# Single and paired edits to a minibinder against a YceI family protein

The target is a YceI family protein from Flavobacteriales.

Target sequence: MRLFLLLALLFFGTSLQAQRFATREAHIAFLSETPIEDIRAESREASAIFDAETGQLAFQVPILSFHFPKALMEEHFNENYMETERYPKATFRGQVMDLDLSADGPQAVRATGTLEMHGVAVERDITGSMENTGSGWRIEAAFDVPCADHDIAIPKVVSENIAEVIGVTLNANLVAQ

Starting binder sequence: PSLETKIAILLIIVAIIEAILQIKYLKKKKEIKKNAKGKSPSELKAEIMSAYFDFFMAQEDLIDDADKVLEKILKQ

Modelled complex:
């Protein structure tokens, strides 16, 4: 009786601490679509953390971790558009809305928060899905980012080749911490 | 300095910075708890979790920077 109660207290305390979920290998891709050229880049080095108790969610990606099909394109992205030495990362910090922790399967969710990129913070309302996988959470989202919102200039000489509104997709599998 | 020496110095620097980040988080957590007057339990939990996110993101930056330095050391 007493030993069983002591074990239950230890187990209960451990369970209360398992409310945080994270990954260091989240996938982010972006796509610049124009009638002339499609440019796709992706990173698998994004970090994410989610607190199920408070609903807080954050993502961070090193801009240098984005890979382009062409090395010159990647160099221009970092040096000319993103100024990566000065602004080395993009971050999102926000709150998940409408999440039912007890639901089975994927559920539509909304996250409201701040996307900071290229030194400019913009409030965003992002829709996506979350699924309790048993060992953690699967998160998926797709949203658009206007380059001008973050002071990312697209020069007129390339404006037909590089979209002014970028499509972003995100896929992450977070595990208990 | 030898390769092993450069790596050892890097690991020592990373350990020191990690310890500093942990101390900053613990100090912030204590500060939040000391300033709890008038806040609900949920507001306090959210503030503490926000401070933990800052610590987590700073650890990511440290790891990324350390990996870049290690790559440079190994290419010499």
């Amino acid at each position: 009786m007493r030993l069983f109660l002591l074990l239950a207290l230890l187990f209960f305390g451990t369970s209360l601490q398992a409310q945080r979920f994270a990954t260091r290998e989240a996938h982010i891709a972006f796509l610049s679509e124009t009638p002339i050229e499609d440019i796709r880049a992706e990173s698998r080095e994004a970090s994410a953390i989610f607190d199920a108790e408070t609903g807080q969610l954050a993502f961070q990606v090193p801009i240098l971790s984005f890979h382009f099909p062409k090395a010159l394109m990647e160099e221009h992205f970092n040096e000319n558009y993103m100024e990566t030495e000065r602004y080395p990362k993009a971050t999102f910090r926000g709150q998940v809305m409408d999440l039912d922790l007890s639901a089975d399967g994927p559920q539509a969710v909304r996250a409201t928060g701040t996307l900071e990129m290229h030194g400019v913070a913009v409030e965003r309302d992002i829709t996506g899905s979350m699924e309790n996988t048993g060992s953690g959470w699967r998160i998926e989202a797709a949203f658009d980012v206007p380059c001008a919102d973050h002071d990312i200039a697209i020069p007129k000489v390339v404006s037909e080749n590089i979209a002014e509104v970028i499509g972003v997709t995100l896929n992450a599998n977070l595990v208990a911490q | 300095p030898s390769l092993e020496t450069k790596i050892a110095i890097l690991l020592i620097i990373v350990a020191i910075i990690e310890a500093i980040l942990q101390i900053k988080y613990l100090k912030k957590k204590k500060e939040i708890k000391k300033n709890a007057k008038g806040k609900s339990p949920s507001e306090l939990k959210a503030e503490i979790m926000s401070a933990y996110f800052d610590f987590f993101m700073a650890q990511e930056d440290l790891i990324d920077d350390a990996d870049k330095v290690l790559e440079k050391i190994l290419k010499q």

All structures and outcomes here are computed predictions, and none has been measured in an experiment.

## Variant 1: Ala46 to Pro

Ala46, in the binder's second helix, only grazes target Thr54 and Gln56. For binding to the target, changing it to Pro is predicted to be inconsequential.

Pro46 makes the same marginal contact, probably because neither side chain reaches far enough to engage this patch. Proline often strains a helix, but no net penalty shows here. The starting design remains the template, meaning the best design so far and the base for the next edit.

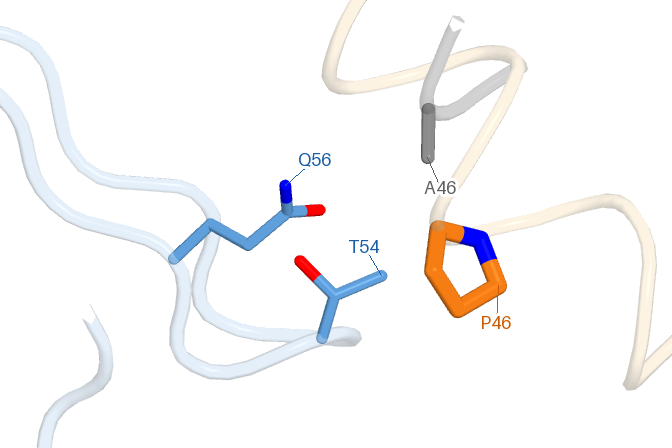
Ala46 to Pro beside target Thr54 and Gln56, with the old side chain in gray, the new one in orange and target residues in blue. These views use one predicted model apiece and draw its polar contacts as dashes; the discussion ignores those that don't recur across predictions.

## Variant 2: Ala46 to Lys

The same alanine, just within reach of target Thr54 and Gln56, becomes Lys. This variant is predicted to bind more strongly than the template.

Lys46 lies against both target residues, and binder Phe56 picks up contact with target Ala48. Lysine's long side chain likely spans a gap that alanine and proline leave open. Lys46 is carried forward into the template.

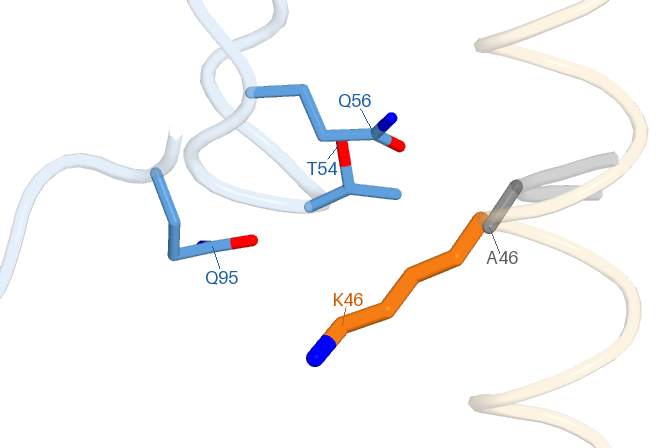
Ala46 to Lys, with target Thr54, Gln56 and Gln95.

## Variant 3: Phe55 to Tyr

Binder Phe55 sits in the second helix with no lasting target contact. For the Tyr variant, the predicted affinity holds steady.

Tyr55 is equally unengaged, so its added hydroxyl seems to find no partner on the target. A hydrogen bond appears between binder Gln59 and target Arg24 without evident benefit. The template keeps Phe55.

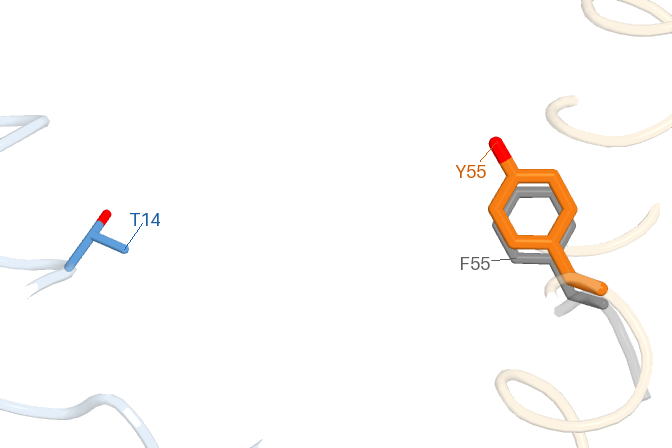
Phe55 to Tyr, with target Thr14.

## Variant 4: Lys45 to Tyr

Binder Lys45, also in the second helix, rests against target Glu53 and forms a salt bridge with it. With Tyr in its place, the prediction is a likely poorer binder than the template.

Tyr45 touches target Glu53 and Thr54 but cannot supply the salt bridge. Elsewhere, binder Phe53 gains target Phe50, while binder Met49 loses target Gln56 and binder Phe56 loses target Ala48. The ring apparently does not repay the lost charge pairing, and Lys45 stays.

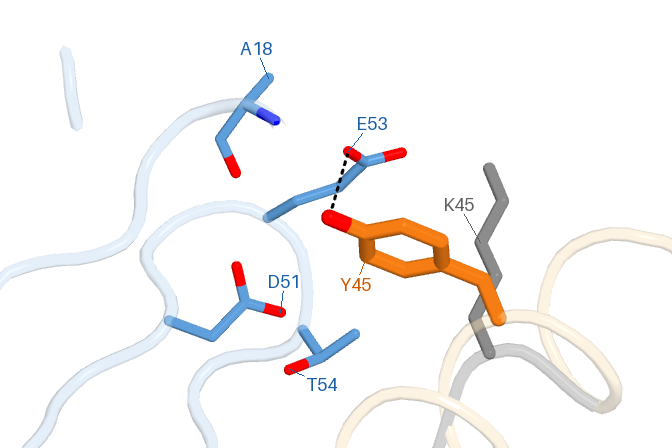
Lys45 to Tyr, with target Ala18, Asp51, Glu53 and Thr54.

## Variant 5: Glu60 to Gln and Asp61 to Ser

Two neighboring acids in the binder's second helix become neutral, Glu60 as Gln and Asp61 as Ser. Glu60 lies against target Arg24 and Ser47, with a salt bridge to the former and a hydrogen bond to the latter. Asp61 hydrogen-bonds to target Gln60 and forms a salt bridge with target Lys89. When both edits are modeled, the complex is greatly stabilized.

Binder Gln60 still touches target Arg24 and Ser47 and hydrogen-bonds to the arginine. Ser61 hydrogen-bonds to target Gln60 and Lys89. Backbone hydrogen bonds now link binder Lys46 with target Gln56 and binder Met57 with target Gln60. Binder Phe53 gains target Phe50, and binder Phe56 loses target Ser47.

Neutral polar groups cost less to remove from water than carboxylates, which may explain why hydrogen bonds outdo salt bridges here. Neither edit can be credited alone, and both enter the template.

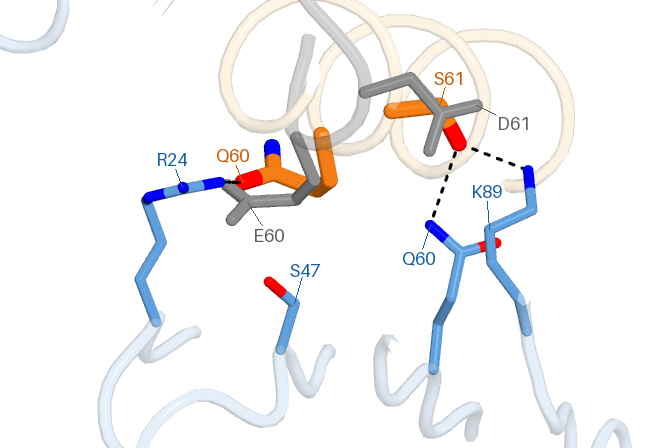
Binder Glu60 to Gln and Asp61 to Ser, with target Arg24, Ser47, Gln60 and Lys89.

## Variant 6: Lys46 to Arg

Binder Lys46 now leans on target Thr54 and shares a backbone hydrogen bond with target Gln56. In the presence of Arg46, modeled binding appears unaffected.

The binder shifts on the target, but arginine keeps both interactions. Either long, basic side chain seems able to do this job. The template retains Lys46.

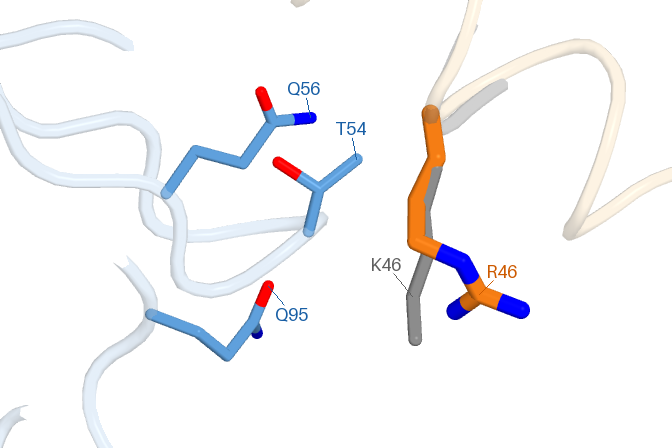
Lys46 to Arg, with target Thr54, Gln56 and Gln95.

## Variant 7: Phe53 to Gln

From the second helix, binder Phe53 spreads across target Ile49, Phe50, Asp51, Gln56, Leu57, Ala58 and Arg93. For binding to the target, changing it to Gln is predicted to be very harmful.

Gln53 holds only target Ile49 and Ala58, and the binder changes position. Binder Ser50 loses its hydrogen bonds to target Arg93, and binder Asp64 loses its salt bridge to target Arg24. New contacts from binder Lys46 and Ser50 to target Gln56, and from binder Met49 to target Ile49, do not compensate. A polar amide probably suits this partly hydrophobic surface poorly. The edit is dropped.

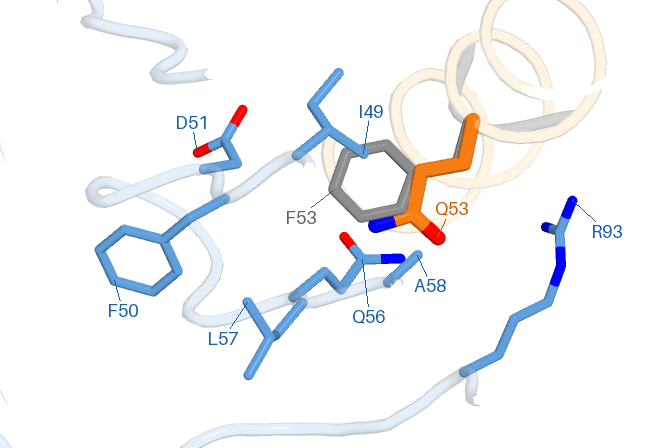
Phe53 to Gln, with target Ile49, Phe50, Asp51, Gln56, Leu57, Ala58 and Arg93.

## Variant 8: Phe56 to Ile

One helical turn along, binder Phe56 covers the target's strand residues Ala22, Ala48 and Ile49. With Ile here, the binder is expected to bind far more weakly than the template.

No reliable bound arrangement emerges, so the new contacts cannot be described. A broad ring may be needed to fill the space over the small alanines, which the shorter, branched isoleucine would leave partly empty. Phe56 stays.

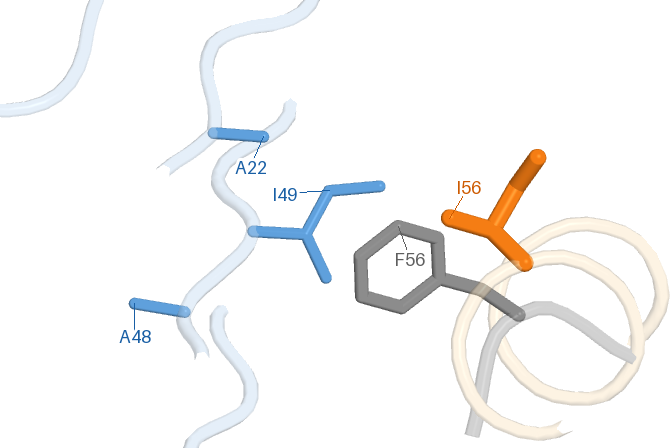
Phe56 to Ile, with target Ala22, Ala48 and Ile49.

## Variant 9: Lys68 to Glu

Binder Lys68, late in the second helix, just brushes target Leu64. For the Glu variant, the computed affinity is essentially unchanged.

Glu68 brushes the same leucine, while binder Ser61 trades its hydrogen bond to target Lys89 for simple contact. Charge probably matters little in so light a touch on a nonpolar residue. The template keeps Lys68.

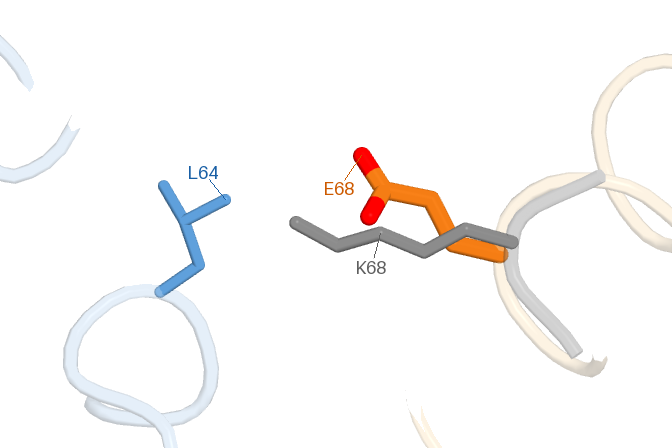
Lys68 to Glu, with target Leu64.

## Variant 10: Gln60 to Leu

Binder Gln60 sits against target Arg24 and Ser47 and hydrogen-bonds to the arginine. Leu at this position is predicted to make a much poorer binder than the template.

Leu60 touches both residues, but its side chain cannot hydrogen-bond. Binder Met57 loses target Phe59 and its backbone hydrogen bond with target Gln60, and binder Phe53 loses target Phe50. This polar site seems to need a hydrogen-bonding partner, which may also help seat the neighboring turns of the helix. Binder Gln60 is retained.

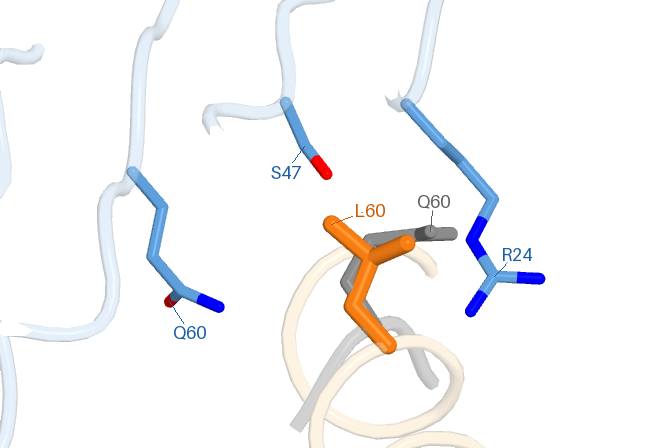
Binder Gln60 to Leu, with target Arg24, Ser47 and Gln60.

## Variant 11: Phe55 to His

Binder Phe55, still without a consistent partner on the target, becomes His. When this edit is modeled, the stability of the complex is about the same.

The binder's placement shifts, yet His55 makes no persistent contact either. As with tyrosine, the likely explanation is that this position lies outside the working interface. The template is unchanged.

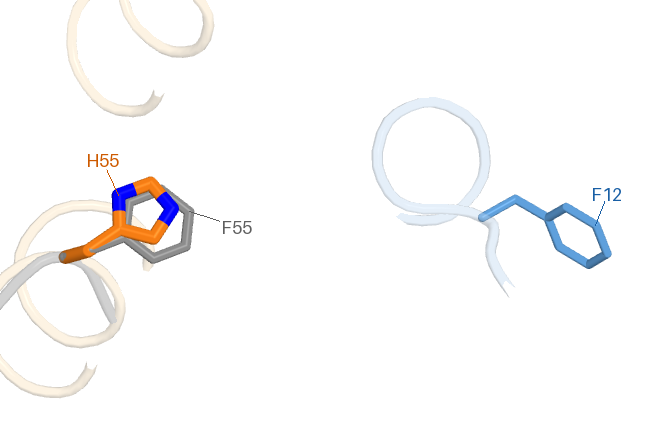
Phe55 to His, with target Phe12.

## Variant 12: Phe56 to Leu

Binder Phe56, whose ring lies over target Ala22, Ala48 and Ile49, becomes Leu. In the presence of this edit, predicted binding appears sharply diminished.

The binder cannot be placed on the target with confidence. Leucine is hydrophobic and favors helices, yet fares badly just as isoleucine does, suggesting that the ring's size and flat shape are what count. Phe56 stays in the template.

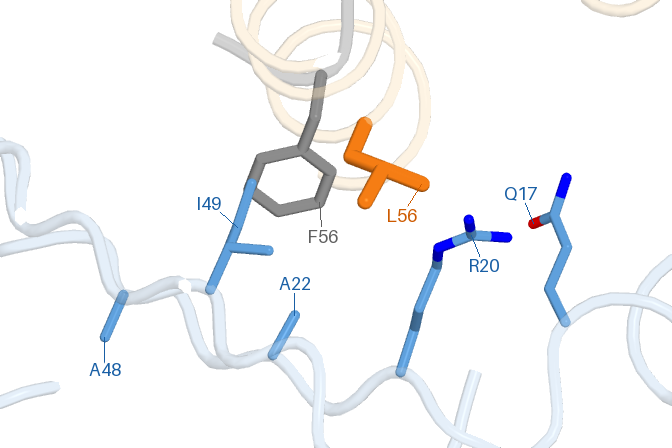
Phe56 to Leu, with target Gln17, Arg20, Ala22, Ala48 and Ile49.

## Variant 13: Asp67 to Phe

Binder Asp67, late in the second helix, makes glancing contact with target Arg24. For binding to the target, the edit to Phe is computed to be of little consequence.

Phe67 only skims target Leu6 and Arg24. The ring probably buries too little surface to help, and the edit is not carried forward.

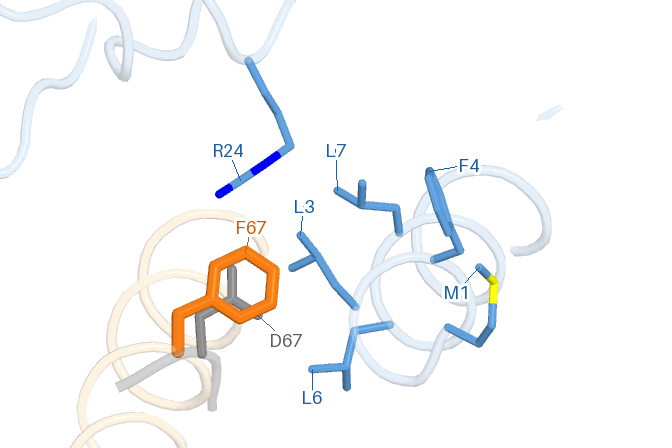
Asp67 to Phe, with target Met1, Leu3, Phe4, Leu6, Leu7 and Arg24.

## Variant 14: Tyr52 to Asp

Binder Tyr52, in the second helix, presses against target Arg20 and Ile49. The Asp variant is predicted to bind far more weakly than the template.

The modeled complex is too uncertain to assign contacts. Aspartate could in principle pair with the arginine, but it is probably too short and too polar to replace a ring lying against the isoleucine. Tyr52 stays.

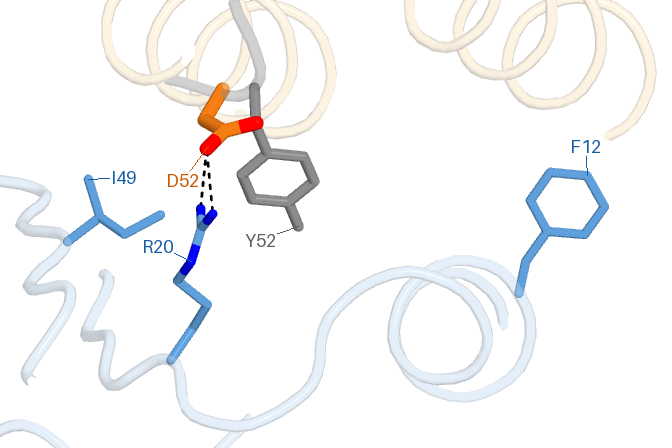
Tyr52 to Asp, with target Phe12, Arg20 and Ile49.

## Variant 15: Phe53 to Ile

Binder Phe53 contacts target Ile49 through Asp51, Gln56 through Ala58, and Arg93. For the Ile variant, the predicted affinity improves.

Ile53 touches only target Arg93, and the binder resettles. Binder Met49 gains target Ile49, binder Phe56 regains target Ser47, and binder Met57 exchanges target Ala58 and Phe59 for Thr91. The reduced contact at position 53 does not itself explain the gain. A compact side chain may let its neighbors fit better while, unlike glutamine, keeping the site nonpolar. Ile53 joins the template.

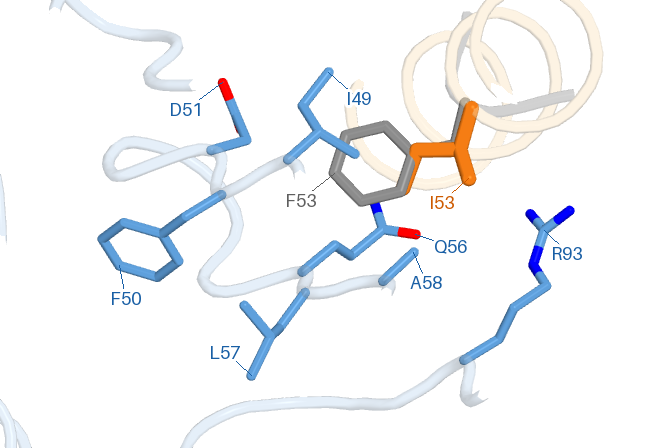
Phe53 to Ile, with target Ile49, Phe50, Asp51, Gln56, Leu57, Ala58 and Arg93.

## The resulting design

The best design overall carries Ala46 to Lys, Phe53 to Ile, Glu60 to Gln and Asp61 to Ser. It is predicted to bind far better than the starting design, and its interface is modeled with confidence.

Final binder sequence: PSLETKIAILLIIVAIIEAILQIKYLKKKKEIKKNAKGKSPSELKKEIMSAYIDFFMAQQSLIDDADKVLEKILKQ

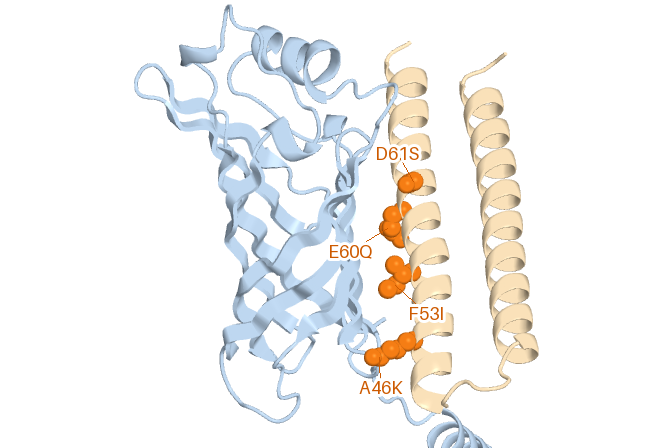
The whole final complex, with the target in pale blue, the binder in pale orange and the side chains that differ from the start as orange spheres.

## What this target wants from a binder

The predictions favor a helix laid across the target's strands, with aromatic rings at binder positions 52 and 56. Tyr52 covers target Arg20 and Ile49, while Phe56 covers target Ala22 and Ser47 through Ile49. Position 53 favors a nonpolar side chain, with Ile ahead of Phe. Binder Met49 and Met57 extend this core, and binder Ser50 and Asp54 engage target Arg93, though these positions are not varied here.

On one side of the core, the predictions favor binder Lys45 paired with target Glu53, and a long side chain at 46, Lys or Arg, reaching target Thr54. On the other, they favor the neutral polar pair of binder Gln60 and Ser61, which hydrogen-bond to target Arg24, Ser47, Gln60 and Lys89. Binder Asp64, also unvaried, adds a salt bridge to target Arg24. Binder positions 55, 67 and 68 appear indifferent to the edits tried.

The predictions disfavor replacing the binder's ring at 56 with Ile or Leu, placing Asp at 52 or Gln at 53, making 60 nonpolar, returning to the acidic pair at 60 and 61, and trading the charge at 45 for Tyr.